Researcher: The target is the acyl-coenzyme A thioesterase PaaI from Bacteroidota, or possibly one domain of it: MDNGITYFKTDAVQSFMRFAQHPFKFSAFLLMKLPAAWLAGVRLVSVSEQACVTRVPYRWLSQNPFKSTYFACLAMAGELSTGLPAMMYARSTEKRVSMLVTGMQATYLKKATGTTWFTCADIPAMKAAIEKAIATNEPTTVTIRSEGKNKEGIQIATFDITWSFKSR

The starting design is a 79-residue minibinder: GVKEVLEDLLGMRDDYEDDLAEAQMALKVIKKDKQPGDYAELVSYINSFKAVIKALKAIIKALRPYAKVAAKLEKKVRN

Computed backbone of the complex, before any changes:
Amino acid sequence: MDNGITYFKTDAVQSFMRFAQHPFKFSAFLLMKLPAAWLAGVRLVSVSEQACVTRVPYRWLSQNPFKSTYFACLAMAGELSTGLPAMMYARSTEKRVSMLVTGMQATYLKKATGTTWFTCADIPAMKAAIEKAIATNEPTTVTIRSEGKNKEGIQIATFDITWSFKSR
Amino acid sequence: GVKEVLEDLLGMRDDYEDDLAEAQMALKVIKKDKQPGDYAELVSYINSFKAVIKALKAIIKALRPYAKVAAKLEKKVRN
């Protein structure tokens, strides 16, 4: 805690990570709350306070008519990699914090003919935006990048997701 | 053609079989007495996946004999 003010309950953050990292509990949650993403094959790989990694396969249920992954399926995985850290911290505060995607910019660099892994590592910026929303009691936005790479580490797509946080 | 349709059906069946297996594992971690609505919803998904897989297997079995005929017709069009 750099400024001596604690905005996030440590136990709540740890509990969220334990739930999200459970291979079948999180899968059940995703099927029930985001069935489109689940059926596309979007899954969580890992979440921590440093990074969140999601993945989406190239398969019949995620394909486009050009023998690659449908761009919306890539977007679902990219957005989820930013949304899970956002949810983790927004649910771990004393005050209720709402969250909403207000914008998205996508760059598609190569055809996705296999599994694509999306990494969000700018979690400090996410936390800072939530802290500012609480401290100022005003809506706060932040743009967070997710980078998608294939199994060889080649960049497939990037997503810049703009999140809005509001404390009540 | 018929051969491409058969390949799509096989891919679809394989994906649904993977999804069924994962949903069945997920059901094992849902407490029916504590989460009865969630449990029932997951059972509904599992039953739907089973029904789709059964239908796909029946269609695939019926379609295979015609894939050979379609392949021959495609060769005749090329030559």

Where does it sit?

Modeller: Binder helix 1 runs from the target's R59, W60 and L61 loop, past W38 and R43, to the helix bearing F24, S27 and A28. Helix 2 meets target L31, M32, W38 and L39. Every structure and binding effect here is computed, not measured.

Researcher: In the first round, does A26S make this a better binder?

Modeller: No, it is predicted to be far worse. Binder A26, in helix 1, rests against target A28, and with serine there is no reliable pose. A hydroxyl in a close, nonpolar spot may be costly unless it finds a partner, though the contacts cannot confirm that. The starting design remains the running best.

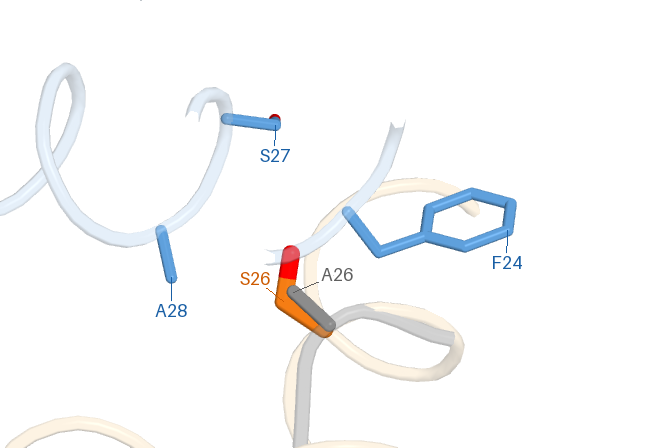
A26S laid onto the earlier pose near target F24, S27 and A28, with the old side chain gray, the new one orange and target residues blue. Only one of the repeated predictions is pictured each time, with dashes for its possible hydrogen bonds; the text follows the consensus of the predictions, so the two can differ.

Researcher: How does the variant with V5T and D19H stack up against the running best?

Modeller: It is predicted to be ahead. Binder position 5 stays off the target either way. In helix 1, D19 touches target W38 and forms a salt bridge with R59. Histidine gives up that bridge, but lies against target W38, L39 and L61 and hydrogen-bonds to the L39 backbone. A ring with polar nitrogens plausibly suits this greasy patch, although neither substitution is tested alone. Both carry forward.

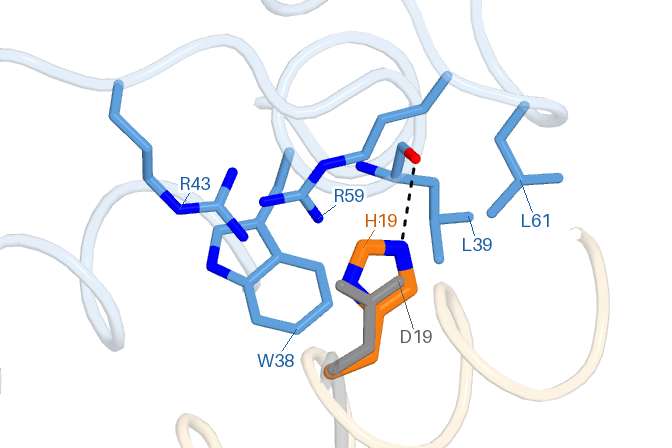
D19H with target W38, L39, R43, R59 and L61.

Researcher: With A21K and K34L, does the binder hold on more tightly?

Modeller: Seemingly yes, by prediction. Binder position 21 has no lasting target contact before or after. In the binder's loop, K34 has none either, while leucine just grazes target M32, and binder L42 gains contact with target L31. A more hydrophobic edge may help, but such modest changes explain little and the credit cannot be divided. Both are kept.

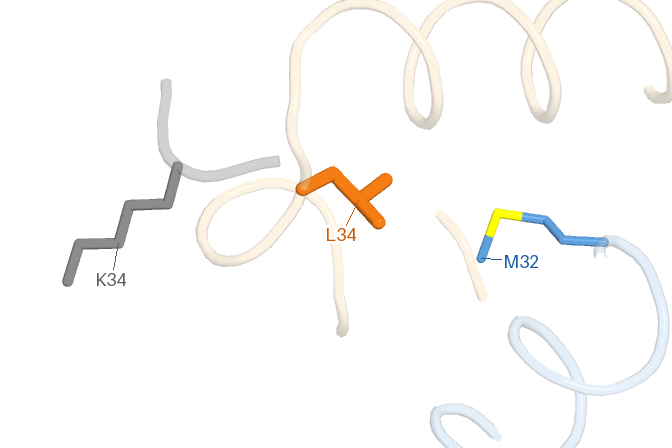
K34L beside target M32, with the old binder laid onto the new pose.

Researcher: Do D15E and Y16K together weaken or strengthen the grip?

Modeller: They weaken the predicted grip greatly, leaving no dependable pose. In helix 1, binder D15 pairs with target R59 and hydrogen-bonds to the backbone of W60 and L61, while binder Y16 covers L61. Glutamate may be too long for that geometry, and lysine puts a charge where a ring met leucine. Either could be responsible, and both are dropped.

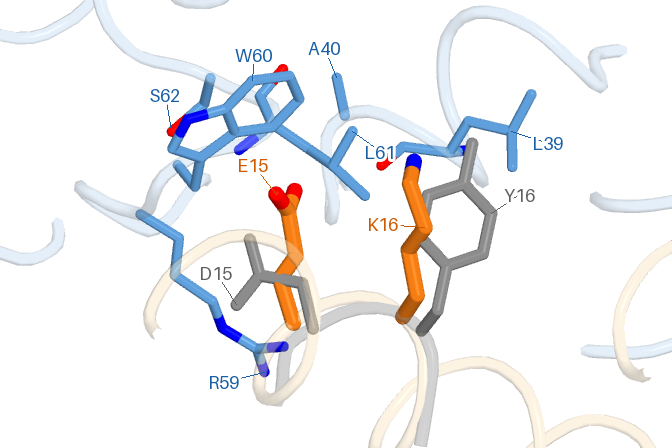
D15E and Y16K laid onto the earlier pose, near target L39, R59, W60 and L61.

Researcher: True or false: E22I would boost affinity.

Modeller: False; predicted affinity falls sharply. Binder E22, in helix 1, hydrogen-bonds to target S27, forms a salt bridge with R43 and leans on W38. Isoleucine keeps only the W38 contact, and binder E41 also loses touch with target M32. A hydrocarbon side chain cannot satisfy the serine or arginine, which probably explains the fall. E22 stays.

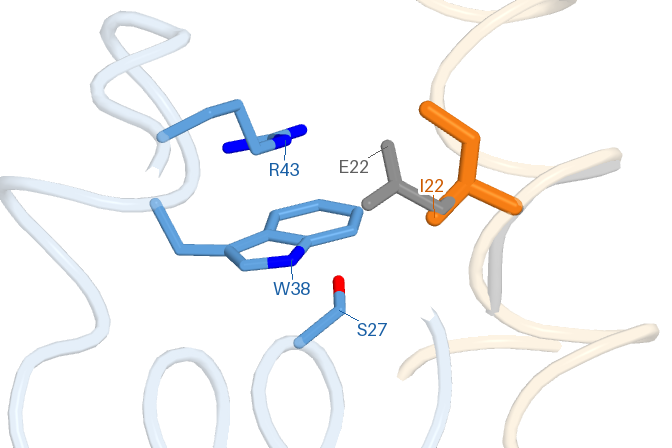
E22I with target S27, W38 and R43.

Researcher: Does A23I improve the binder?

Modeller: No, it comes out worse in the prediction. Binder A23, in helix 1, only brushes target L31 and W38, and isoleucine presses against both. Yet binder A26 loses target A28, and binder V29 loses target H22 and K25, although binder I30 picks up K25. The extra bulk seems to shift the rest of the helix, so alanine is retained.

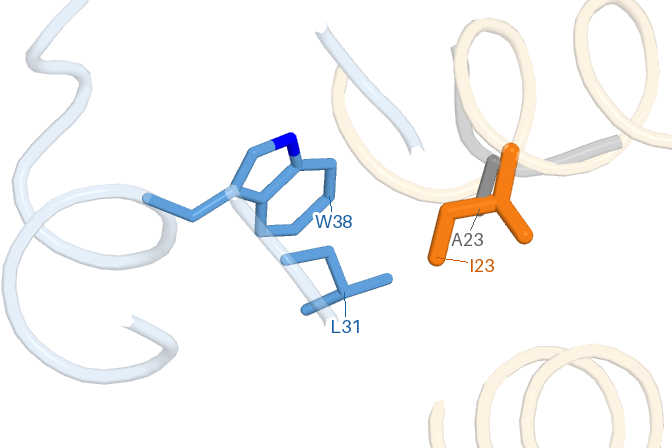
A23I with target L31 and W38.

Researcher: How does E22D compare with the running best?

Modeller: It falls far behind in computed binding. Aspartate keeps the bonds to target S27 and R43 and adds a hydrogen bond to W38. However, glutamate's packing against S27 and W38 disappears, and binder F49 loses target L39. Taken with E22I, this suggests that the position needs glutamate's length as well as its charge. The substitution is discarded.

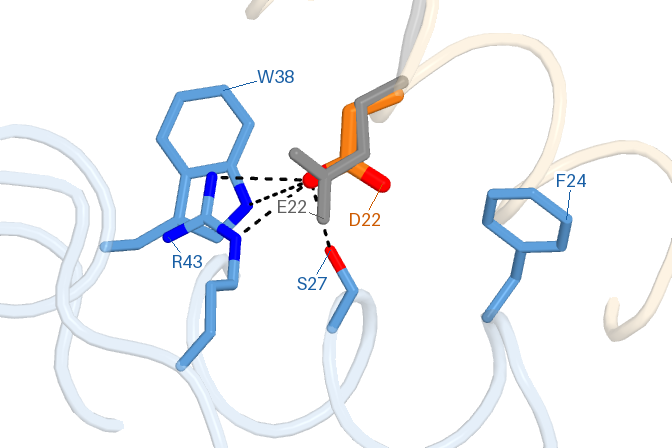
E22D with target F24, S27, W38 and R43.

Researcher: Does the variant with L42P and F49H hold the target more tightly?

Modeller: Seemingly not; the modelled grip loosens drastically, and no pose can be trusted. Both positions lie in binder helix 2, with L42 against target L31 and M32, and F49 against target W38 and L39. Proline tends to break a helix, and histidine is more polar than phenylalanine. Either might spoil this hydrophobic face, and neither is kept.

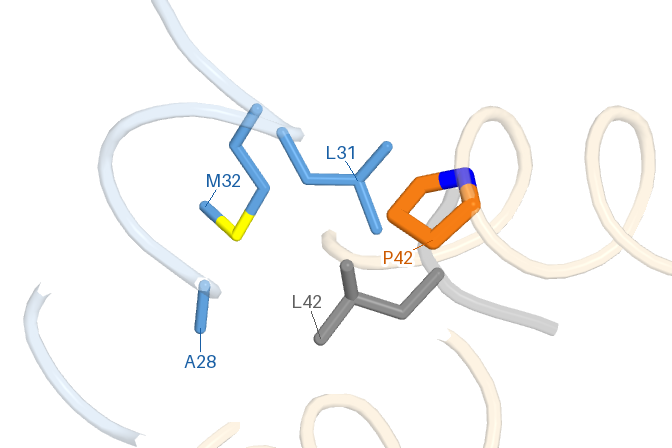
L42P with target A28, L31 and M32.

Researcher: Do D18G and A23L weaken or strengthen binding?

Modeller: They weaken predicted binding severely, and the complex has no convincing arrangement. Binder D18 forms a salt bridge with target R59, which glycine cannot do, and glycine may also loosen helix 1. Leucine adds bulk where A23 skims target L31 and W38, as isoleucine does. The blame cannot be split, and the running best stands.

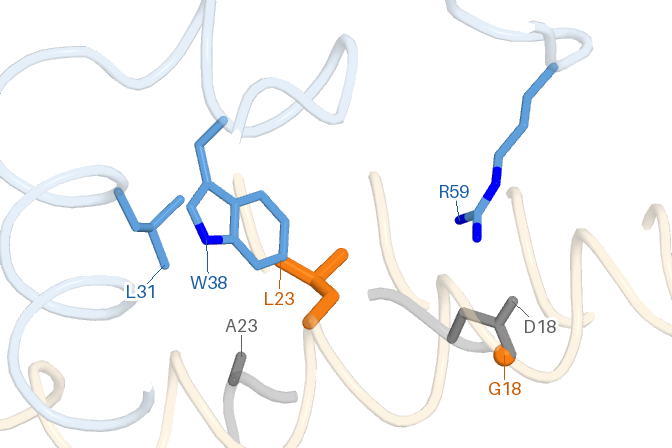
A23L and D18G with target L31, W38 and R59.

Researcher: True or false: L42G would raise affinity.

Modeller: False; computed affinity goes down. Binder L42 covers target L31 and M32, whereas glycine scarcely reaches M32. Binder D38 and E41 lose M32 too. New contacts, binder A26 with target S27 and binder I30 with target F19, apparently fail to compensate. Helix 2 seems to need a hydrophobic, helix-friendly side chain here, so leucine stays.

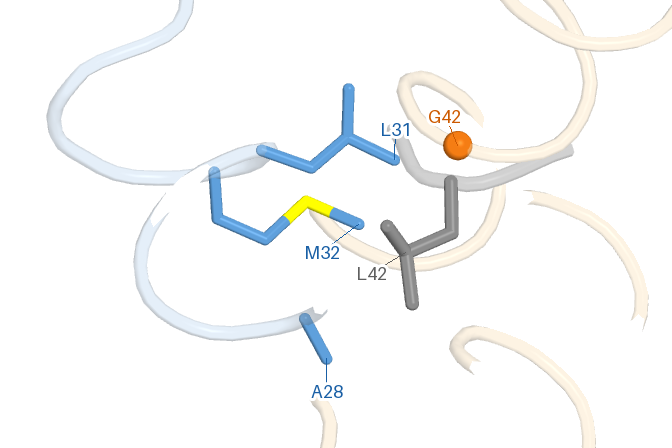
L42G with target A28, L31 and M32.

Researcher: On the present running best, does A26S make a better binder?

Modeller: Yes, it is predicted to. Binder A26 now touches target F24 as well as A28. Serine keeps both contacts and hydrogen-bonds to the F24 backbone. The same substitution fares far worse in the first round, before V5T, D19H, A21K and K34L. Those changes may seat the helix so that the hydroxyl finds a partner, though which matters is unknown. S26 carries forward.

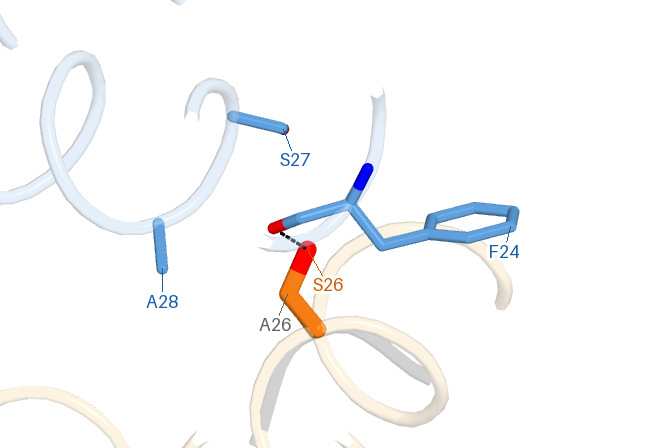
A26S with target F24, S27 and A28.

Researcher: Where does D15G stand against the running best?

Modeller: Far behind it, by prediction. Binder D15 nestles against target R59, W60 and L61, with its salt bridge and its hydrogen bonds to the loop backbone. Glycine keeps none of this, and binder D18 loses its own bridge to R59. Aspartate therefore looks like an anchor for this stretch of helix, consistent with the round containing D15E. It stays.

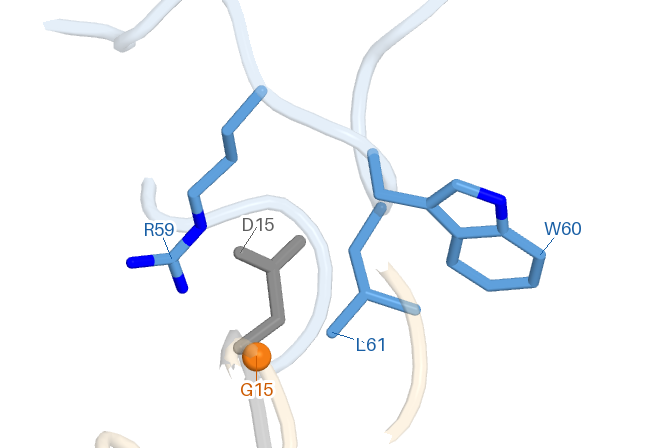
D15G with target R59, W60 and L61.

Researcher: Does the D8N variant hold on more tightly?

Modeller: Seemingly not; its predicted grip stays similar. Binder D8, early in helix 1, has a backbone hydrogen bond with target W60, and asparagine preserves it. Binder I30 gains contact with target K25, to no evident benefit. A backbone bond needs no side-chain charge, which may explain the tolerance. The running best keeps D8.

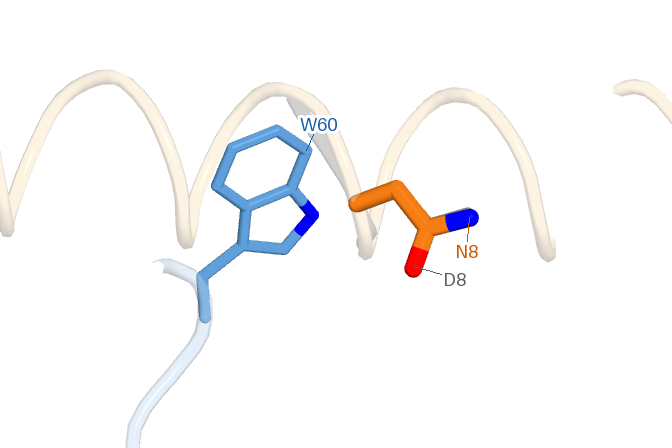
D8N beside target W60.

Researcher: Is the grip weakened or strengthened by A23L with E41D?

Modeller: Weakened, in the prediction. Leucine at binder position 23 meets target L31, but the shorter D41 in helix 2 no longer reaches target M32. Binder E22, S26 and L42 lose target W38, A28 and L31 respectively, while binder I30 gains target K25. Crowding at 23 would fit the earlier rounds, but E41D may contribute. Neither is adopted.

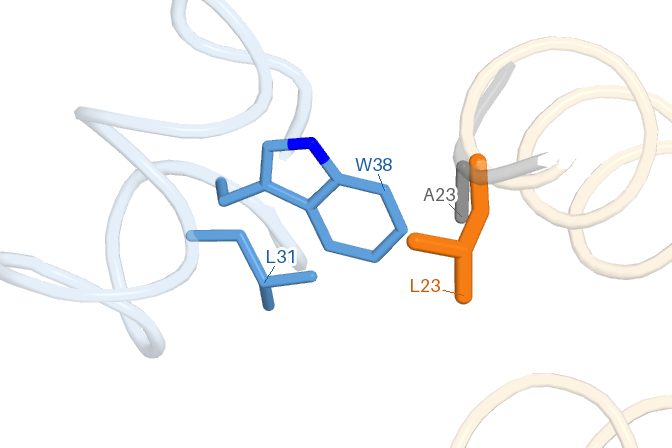
A23L with target L31 and W38.

Researcher: True or false: E41I would increase affinity.

Modeller: True, predicted affinity goes up. Binder E41 lies against target M32, while isoleucine makes only glancing contact with it, so added packing does not explain the gain. Removing a charge from beside a hydrophobic methionine may help, but that is an inference. I41 joins the running best.

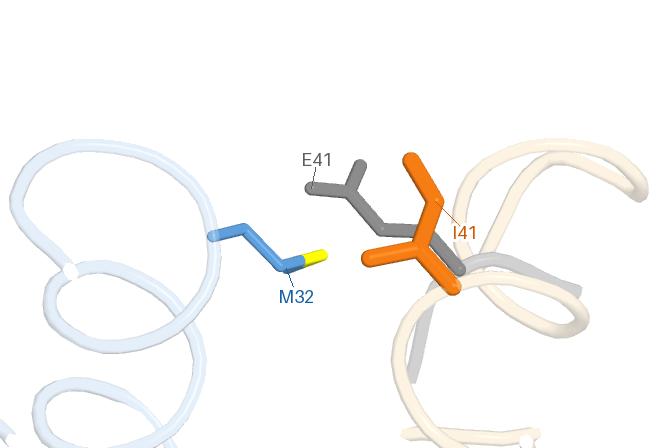
E41I beside target M32.

Researcher: Does Y16F give a better binder?

Modeller: No, it is predicted to be about the same. Tyrosine and phenylalanine at binder position 16 both rest on target L61. The ring appears to do the work, with little contribution from the hydroxyl. Y16 remains.

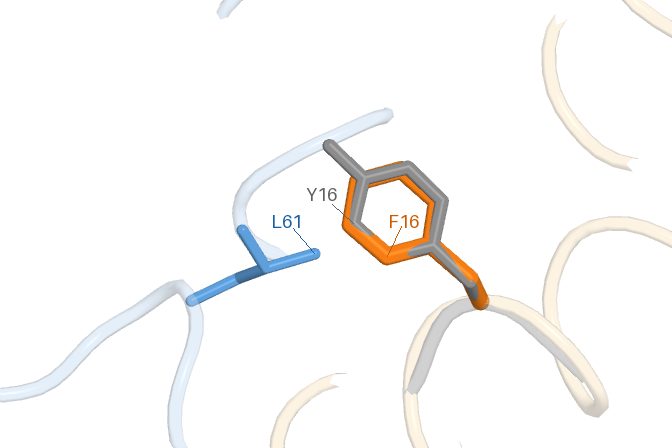
Y16F beside target L61.

Researcher: How does the variant with M12L and M25P stack up against the running best?

Modeller: Behind it in modelled binding. In helix 1, leucine keeps binder M12's contact with target W60 and adds L61, and proline keeps binder M25's contact with target F24. Binder A23 and I41 settle against target W38 and M32, and binder D33 pairs with target K25. However, binder D18, H19 and E22 lose target R59, L61 and F24 respectively. Proline may distort the helix, but its effect is not isolated. Both are set aside.

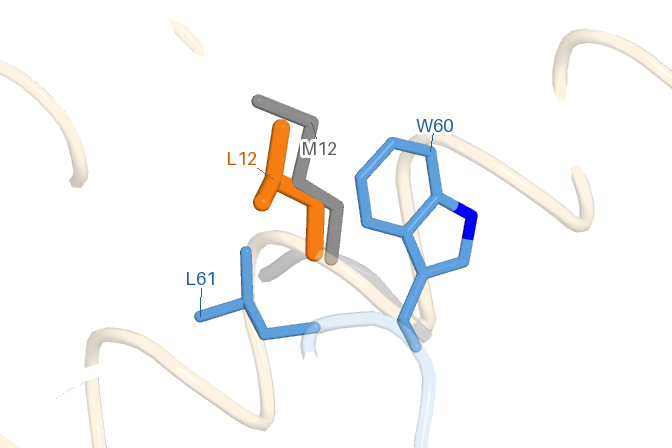
M12L with target W60 and L61.

Researcher: Which design is best overall?

Modeller: The one carrying V5T, D19H, A21K, K34L, A26S and E41I. It is predicted to bind far better than the start, with a confidently modelled interface: GVKETLEDLLGMRDDYEDHLKEAQMSLKVIKKDLQPGDYAILVSYINSFKAVIKALKAIIKALRPYAKVAAKLEKKVRN

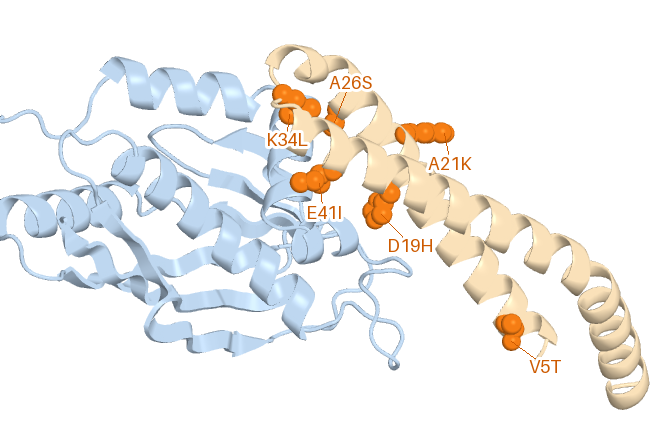
The whole final complex, with the target pale blue, the binder pale orange and side chains that differ from the start as orange spheres.

Researcher: What does this target want from a binder?

Modeller: The predictions favor precisely fitted polar anchors along helix 1. Binder D15 engages target R59 and the backbone of W60 and L61, with binder D18 also pairing with R59. Binder E22 has the length and charge for target S27 and R43. Histidine at binder 19 appears to suit target W38, L39 and L61, though it is never tested alone. Serine at binder 26 is favored only in the later design, where it bonds to the target's F24 backbone.

Around these, the predictions favor hydrophobic cover: a ring at binder 16 for target L61, leucine at binder 42 for target L31, and isoleucine over glutamate at binder 41, beside target M32. Binder M12, M25, V29, I30, Y45 and F49 supply further packing, though their separate contributions are untested.

They argue against stripping the side chain from binder 15 or 42, shortening or neutralizing E22, and enlarging A23. Prolines within the helices also look risky, although both come paired with another substitution.